# Reading changes to a minibinder against cytochrome c'

The starting design is a helical, 87-residue minibinder that lays its third helix along the helices of its target, cytochrome c' from Allochromatium vinosum. Every structure and binding effect described here is computed, not measured.

Starting design: MEELRRMAAQFDARLAELERQVDAAETEAEEDRLLQELDDAAEQMSVFFDRMEEENKDDPERDRTVKDAAGWLWTFLFIVYAKLDNK

Target: AGLSPEEQIETRQAGYEFMGWNMGKIKANLEGEYNAAQVEAAANVIAAIANSGMGALYGPGTDKNVGDVKTRVKPEFFQNMEDVGKIAREFVGAANTLAEVAATGEAEAVKTAFGDVGAACKSCHEKYRAK

Here is the predicted structure of the unmutated complex.
């Protein structure tokens, strides 16, 4: 009764795409006229997705391409779940901090928290994403 | 620290240009090329920032400065990846 491997890969990719769209809104606000309400809304979405239990989307058979659905997640991801969990918790923490800081309306603090999210993404990308 | 500023500006400019090309891309061939260019940028950024972090890890002020620059650029990079995936 769970998602197929294809559905798991598609769903996790959609989640990262939607987080990326919201990160883009935050970046635009940091580079232009800052709309605190828009930034807070975007940050809340990012945090919600980060906390949504995306680990369930990395089940058996999702370590390789399935039909036309492609994944770039390395086999090492599935072989190193303790480290992956640590990186995931760091990402969730950064996303939660971004949402908390966004609620204050302080753009400079948001900029710092925004960068911390990127640093957490880099950690996973560097270790577990194929070229 | 002058090297950091120079290289961060170069990466920022490259990502901005790649973002414009992603926005304009209309074909799968263009999208495949842009994905490869993003992967190349990610590799170059990784090599550079890993070195900068190692060289500055024992100076808290410099370490923080390096991490802030890297974080902004990694976030920018991932935004561009997400745009490309959405094509």

Binder T75, F78 and I79 cover a largely nonpolar patch around target M23, F114 and C121. Beside it, binder helix 2 meets the target's charged R72, K122 and E126. Below, changed residues always belong to the binder, and their contact partners to the target. Each mutant is made from the incumbent, the best design so far.

## W72E, T75H and I79H

W72 lies against target K27, L30, E31, K111 and F114, while T75 and I79 both touch M23 and F114. Do these changes hurt predicted binding?

Yes, it suffers badly, and no reliable bound arrangement emerges. Charge and polar rings probably suit the nonpolar patch poorly, though no single change can be blamed.

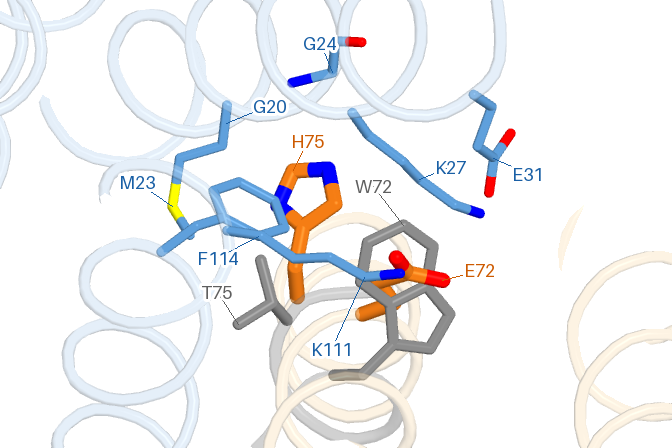
T75H and W72E near target M23, K27 and F114, with old side chains gray, new ones orange and target residues blue. Here and below, any dashes link polar atoms that lie close in one sampled model; the text follows the consensus of the predictions, so the two can differ.

## E43D, T75I and A82V

E43 grazes target K131, T75 hydrogen-bonds to the F114 and G118 backbone, and A82 rests on G20. Is this mutant predicted to bind better or worse?

Neither; it is about the same, so the starting design stays. D43 forms a salt bridge with K131, I75 touches F114, V117 and G118, and V82 meets E17. Nonpolar packing may offset the lost hydrogen bonds.

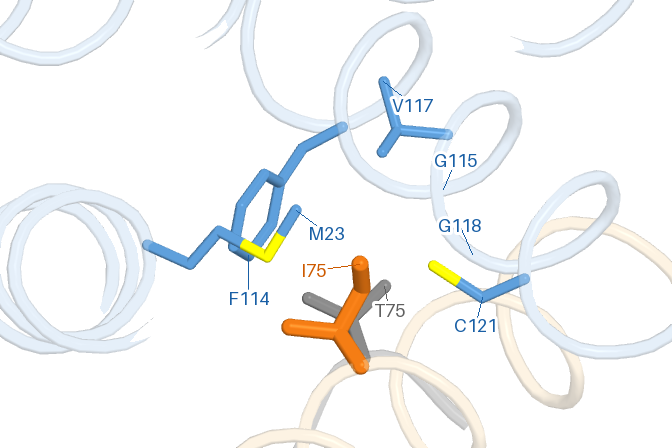
T75I beside target F114, V117 and G118.

## D39E, W74E and Y81F

D39 pairs with target R72, W74 covers G118 and K122, and Y81 leans on R129. Should we expect this mutant to keep, gain or lose binding?

It is likely to lose binding. E39 pairs with R129, E74 pairs with K122, and F81 still touches R129. However, binder D50 and F78 lose contact with K122, so the new charge pairs may not repay the disruption.

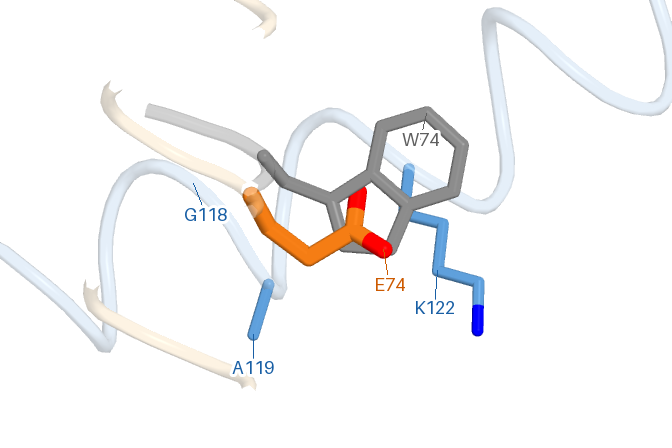
W74E beside target G118, A119 and K122.

## D39W, D50R and F76Q

D39 and D50 form salt bridges with target R72 and K122, respectively, and F76 touches K27. Is this mutant modelled to bind less well than the incumbent?

Yes, far less well, with no dependable placement on the target. Removing two acids and putting arginine near K122 plausibly spoils the charge match.

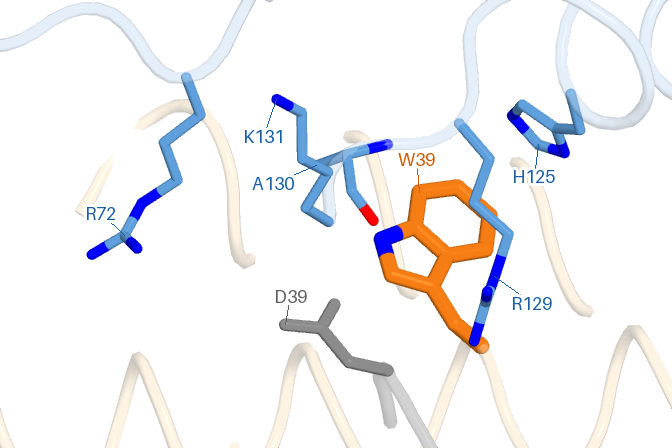
D39W near target R72, R129 and K131.

## W72Y, T75N and A82L

W72 reaches target K27, L30, E31, K111 and F114; T75 sits against M23 and F114, and A82 against G20. Would predicted binding be weaker or stronger?

Weaker, most likely. N75 preserves threonine's contacts and L82 adds E17. Y72 hydrogen-bonds to E31 but gives up L30, K111 and F114. The contacts alone do not settle the cause.

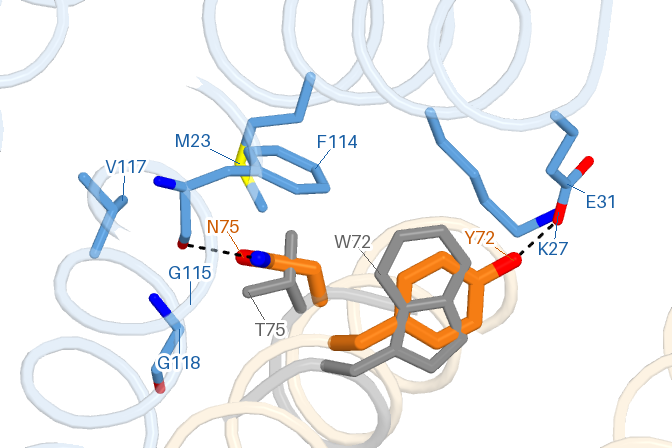
T75N and W72Y near target M23, E31 and F114.

## D39Y, S46N and W72T

D39 pairs with target R72, S46 hydrogen-bonds to E126, and W72 spans the surface from K27 to F114. How does modelled binding compare with the incumbent's?

It is far tighter, and all three changes carry forward. Y39 rests on K131 and hydrogen-bonds to the A130 and K131 backbone, N46 bonds to K122, and T72 touches only K27. Binder D12 also gains a salt bridge with K27. Tyrosine may anchor the target's chain end while the smaller threonine lets the helices settle, but neither effect is isolated.

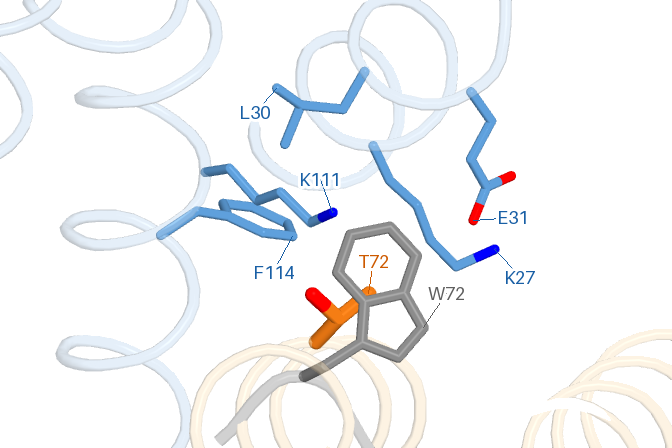
W72T near target K27, L30, E31 and F114.

## E31K, N46S and T72K

The binder's own E31 has no lasting target contact, N46 bonds to target K122, and T72 touches K27. Do these changes harm predicted binding?

Yes, severely, and the complex cannot be modelled with confidence. Lysine at 72 may be repelled by target K27, although the charge reversal at binder position 31 could also matter.

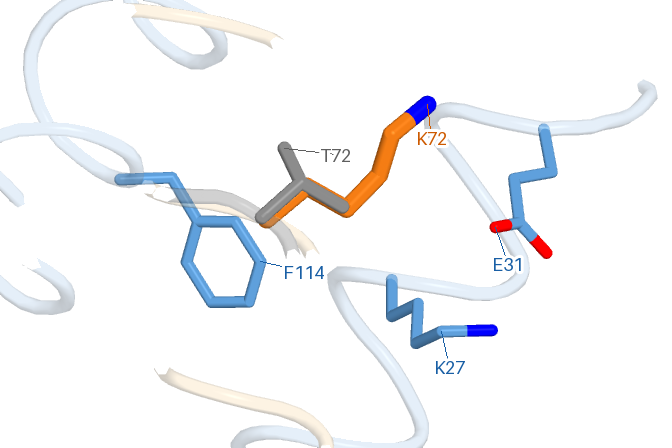
T72K near target K27, E31 and F114.

## Y39D, N46S and T72R

Y39 holds the backbone of target A130 and K131, N46 bonds to K122, and T72 meets K27. Is predicted binding better or worse?

Slightly worse, so the incumbent stands. D39 trades the backbone bonds for a salt bridge with K131, and S46 bonds to E126. R72 reaches F114 but sits near the like-charged K111. The new contacts may partly offset the repulsion and lost bonds.

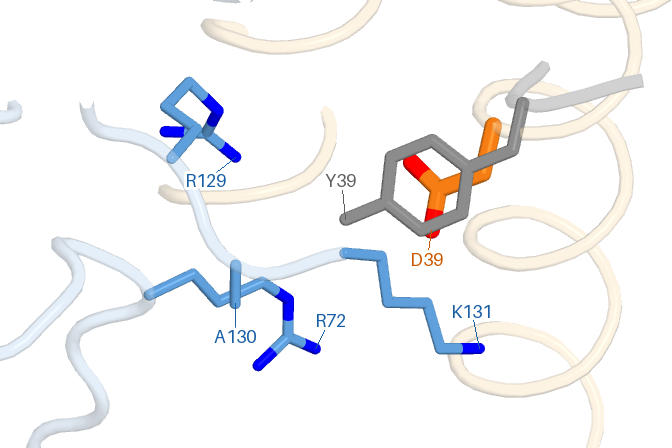
Y39D near target R129, A130 and K131.

## N46S, A70S and T75V

N46 bonds to target K122, A70 has no consistent partner, and T75 bonds to the F114 and G118 backbone. Is this mutant expected to keep, gain or lose binding?

It is likely to gain a little, and becomes the incumbent. V75 nestles against M23, F114 and V117, S46 bonds to E126, and S70 stays unengaged. Binder D50 recovers its salt bridge with K122. Valine resembles threonine without the hydroxyl, suggesting that packing can replace those backbone bonds.

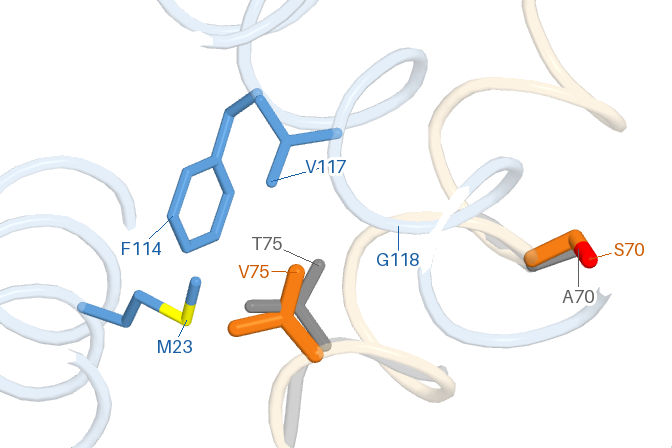
T75V and A70S, with target M23, F114 and V117.

## L35E, E53L and D85E

L35 leans on target R72, and E53 has no regular contact. D85 bonds to Q13 and pairs with R72 and R129. Does this mutant bind less well in the prediction?

Yes, much less well, and its position on the target is uncertain. Glutamate's extra length may upset the polar network at 85, or the lost leucine packing may matter.

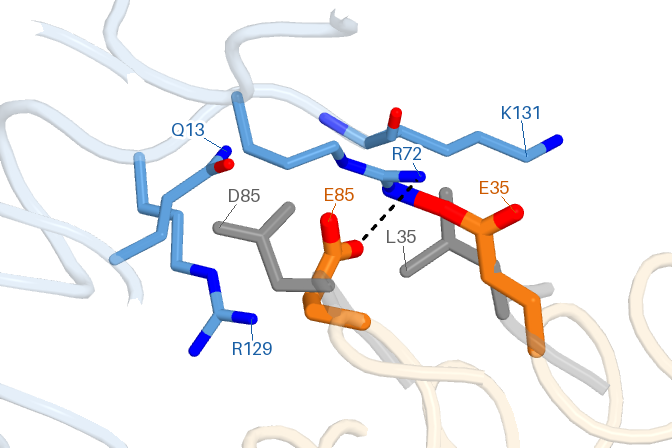
D85E and L35E near target Q13, R72 and R129.

## L35E, L77G and N86W

L35 touches target R72, L77 touches H125, and N86 hydrogen-bonds to E17 and the Q13 backbone. Would computed binding be weaker or stronger?

Far weaker, most likely, with no trustworthy bound structure. Glycine may destabilize helix 3, and tryptophan is unlikely to reproduce asparagine's bonds. L35E, shared with the previous mutant, is also suspect.

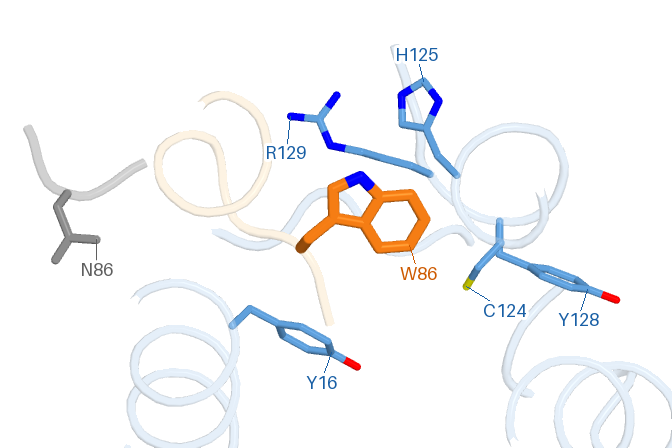
N86W near target Y16, H125 and Y128, with the old binder laid onto the new pose.

## E28Q, T72E and L84Q

E28 pairs with target K70, T72 touches K27, and L84 brushes R72. How does predicted binding compare with the incumbent's?

It is weaker. Q28 loses the salt bridge, while Q84 still only skims R72. E72 adds packing but approaches the target's acidic E31. Lost attraction and added repulsion are both plausible causes.

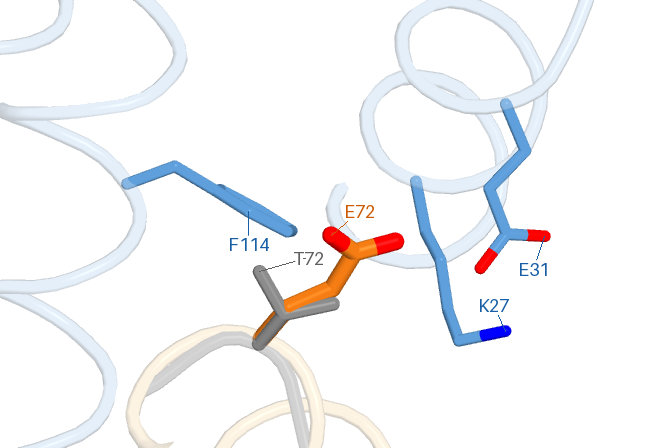
T72E beside target K27, E31 and F114.

## Q10E, D68E and V75I

Q10 has no stable contact, D68 touches target K111, and V75 meets M23, F114 and V117. Do these changes hurt predicted binding?

No, they help slightly, and all three carry forward. E10 remains unengaged, E68 adds a hydrogen bond to T112, and I75 extends to G118. The longer side chains probably fit a little more snugly.

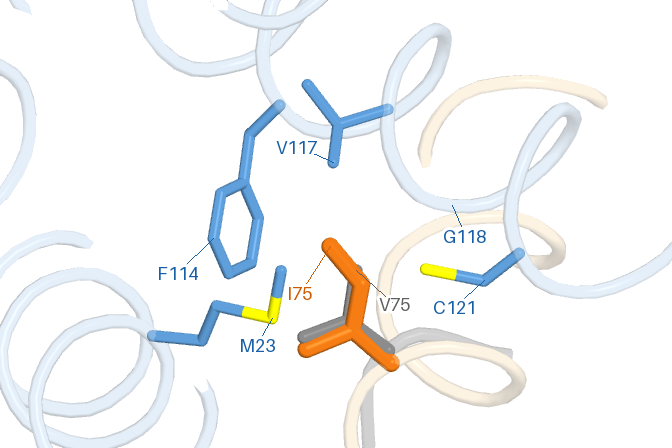
V75I beside target M23, F114, V117 and G118.

## E68D, I75T and F76H

E68 contacts target K111 and T112, I75 covers M23, F114, V117 and G118, and F76 lies along K27. Is modelled binding better or worse?

Much worse. D68 keeps only K111, T75 keeps only F114 and V117, and H76 still touches K27. Earlier incumbents tolerate D68 and T75, so histidine or the combination may be responsible.

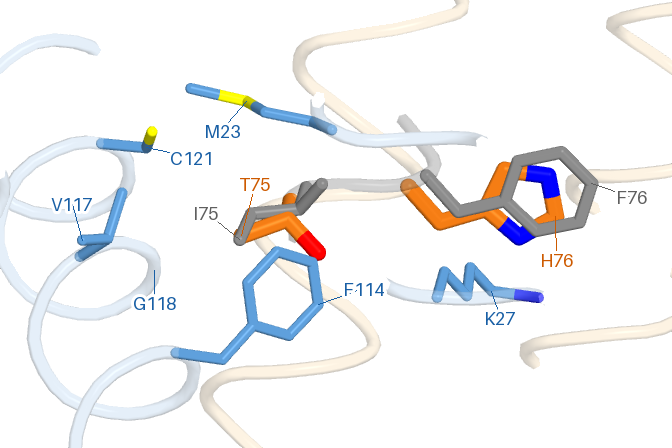
I75T and F76H near target M23, K27 and F114.

## D12Q, E43W and N86H

D12 pairs with target K27, E43 has no persistent partner, and N86 bonds to Q13 and E17. Should we expect binding to hold, rise or fall?

It is likely to fall sharply. Q12 loses contact, W43 rests on K131, and H86 keeps only the E17 bond. The added packing apparently cannot make up for the lost polar contacts.

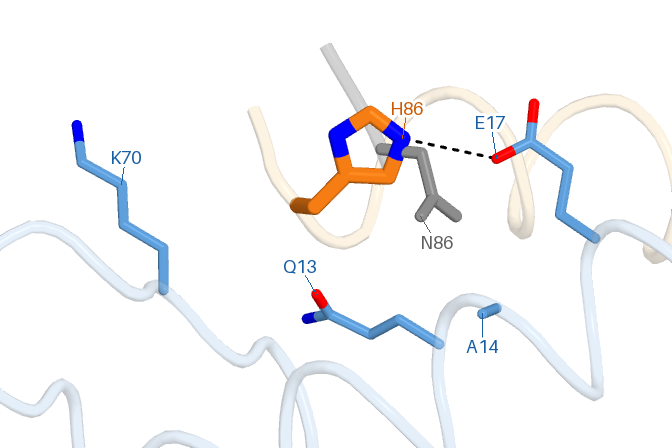
N86H near target Q13 and E17.

## What this target wants from a binder

The best design is the Q10E, D68E and V75I mutant, predicted to bind far better than the start, with a confidently modelled interface. Its net changes are Q10E, D39Y, D68E, A70S, W72T and T75I.

Final design: MEELRRMAAEFDARLAELERQVDAAETEAEEDRLLQELYDAAEQMSVFFDRMEEENKDDPERDRTVKEASGTLWIFLFIVYAKLDNK

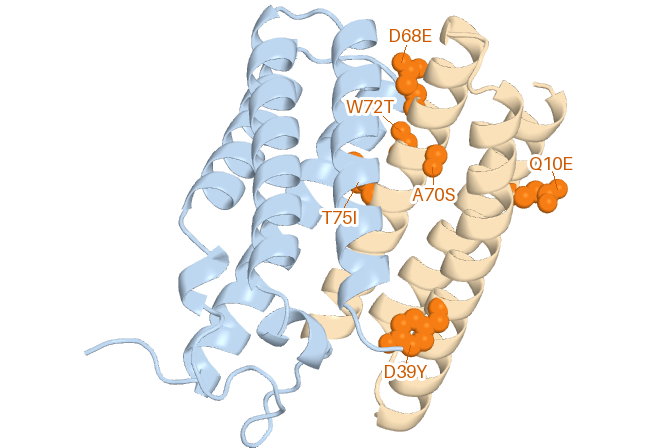
The final complex, with the target pale blue, the binder pale orange and side chains that differ from the start as orange spheres.

The predictions favor a nonpolar center on binder helix 3, with W74, I75, F78 and I79 covering the surface around target M23, F114, G118 and C121. Beside target K27, they favor F76 and a small, neutral threonine at 72. Tyrosine at binder position 39 suits the target's chain end.

Around the rim, they favor acids at binder positions 12, 28, 50 and 85, facing target K27, K70, K122 and the R72/R129 pair, respectively. Binder S46, E68 and N86 supply hydrogen bonds.

They disfavor mutants carrying either charge at binder position 72, glutamate at 35 or 74, polar replacements at 76 or 79, or bulky rings at 86. Because the changes always come in groups, each preference for a single position remains an inference.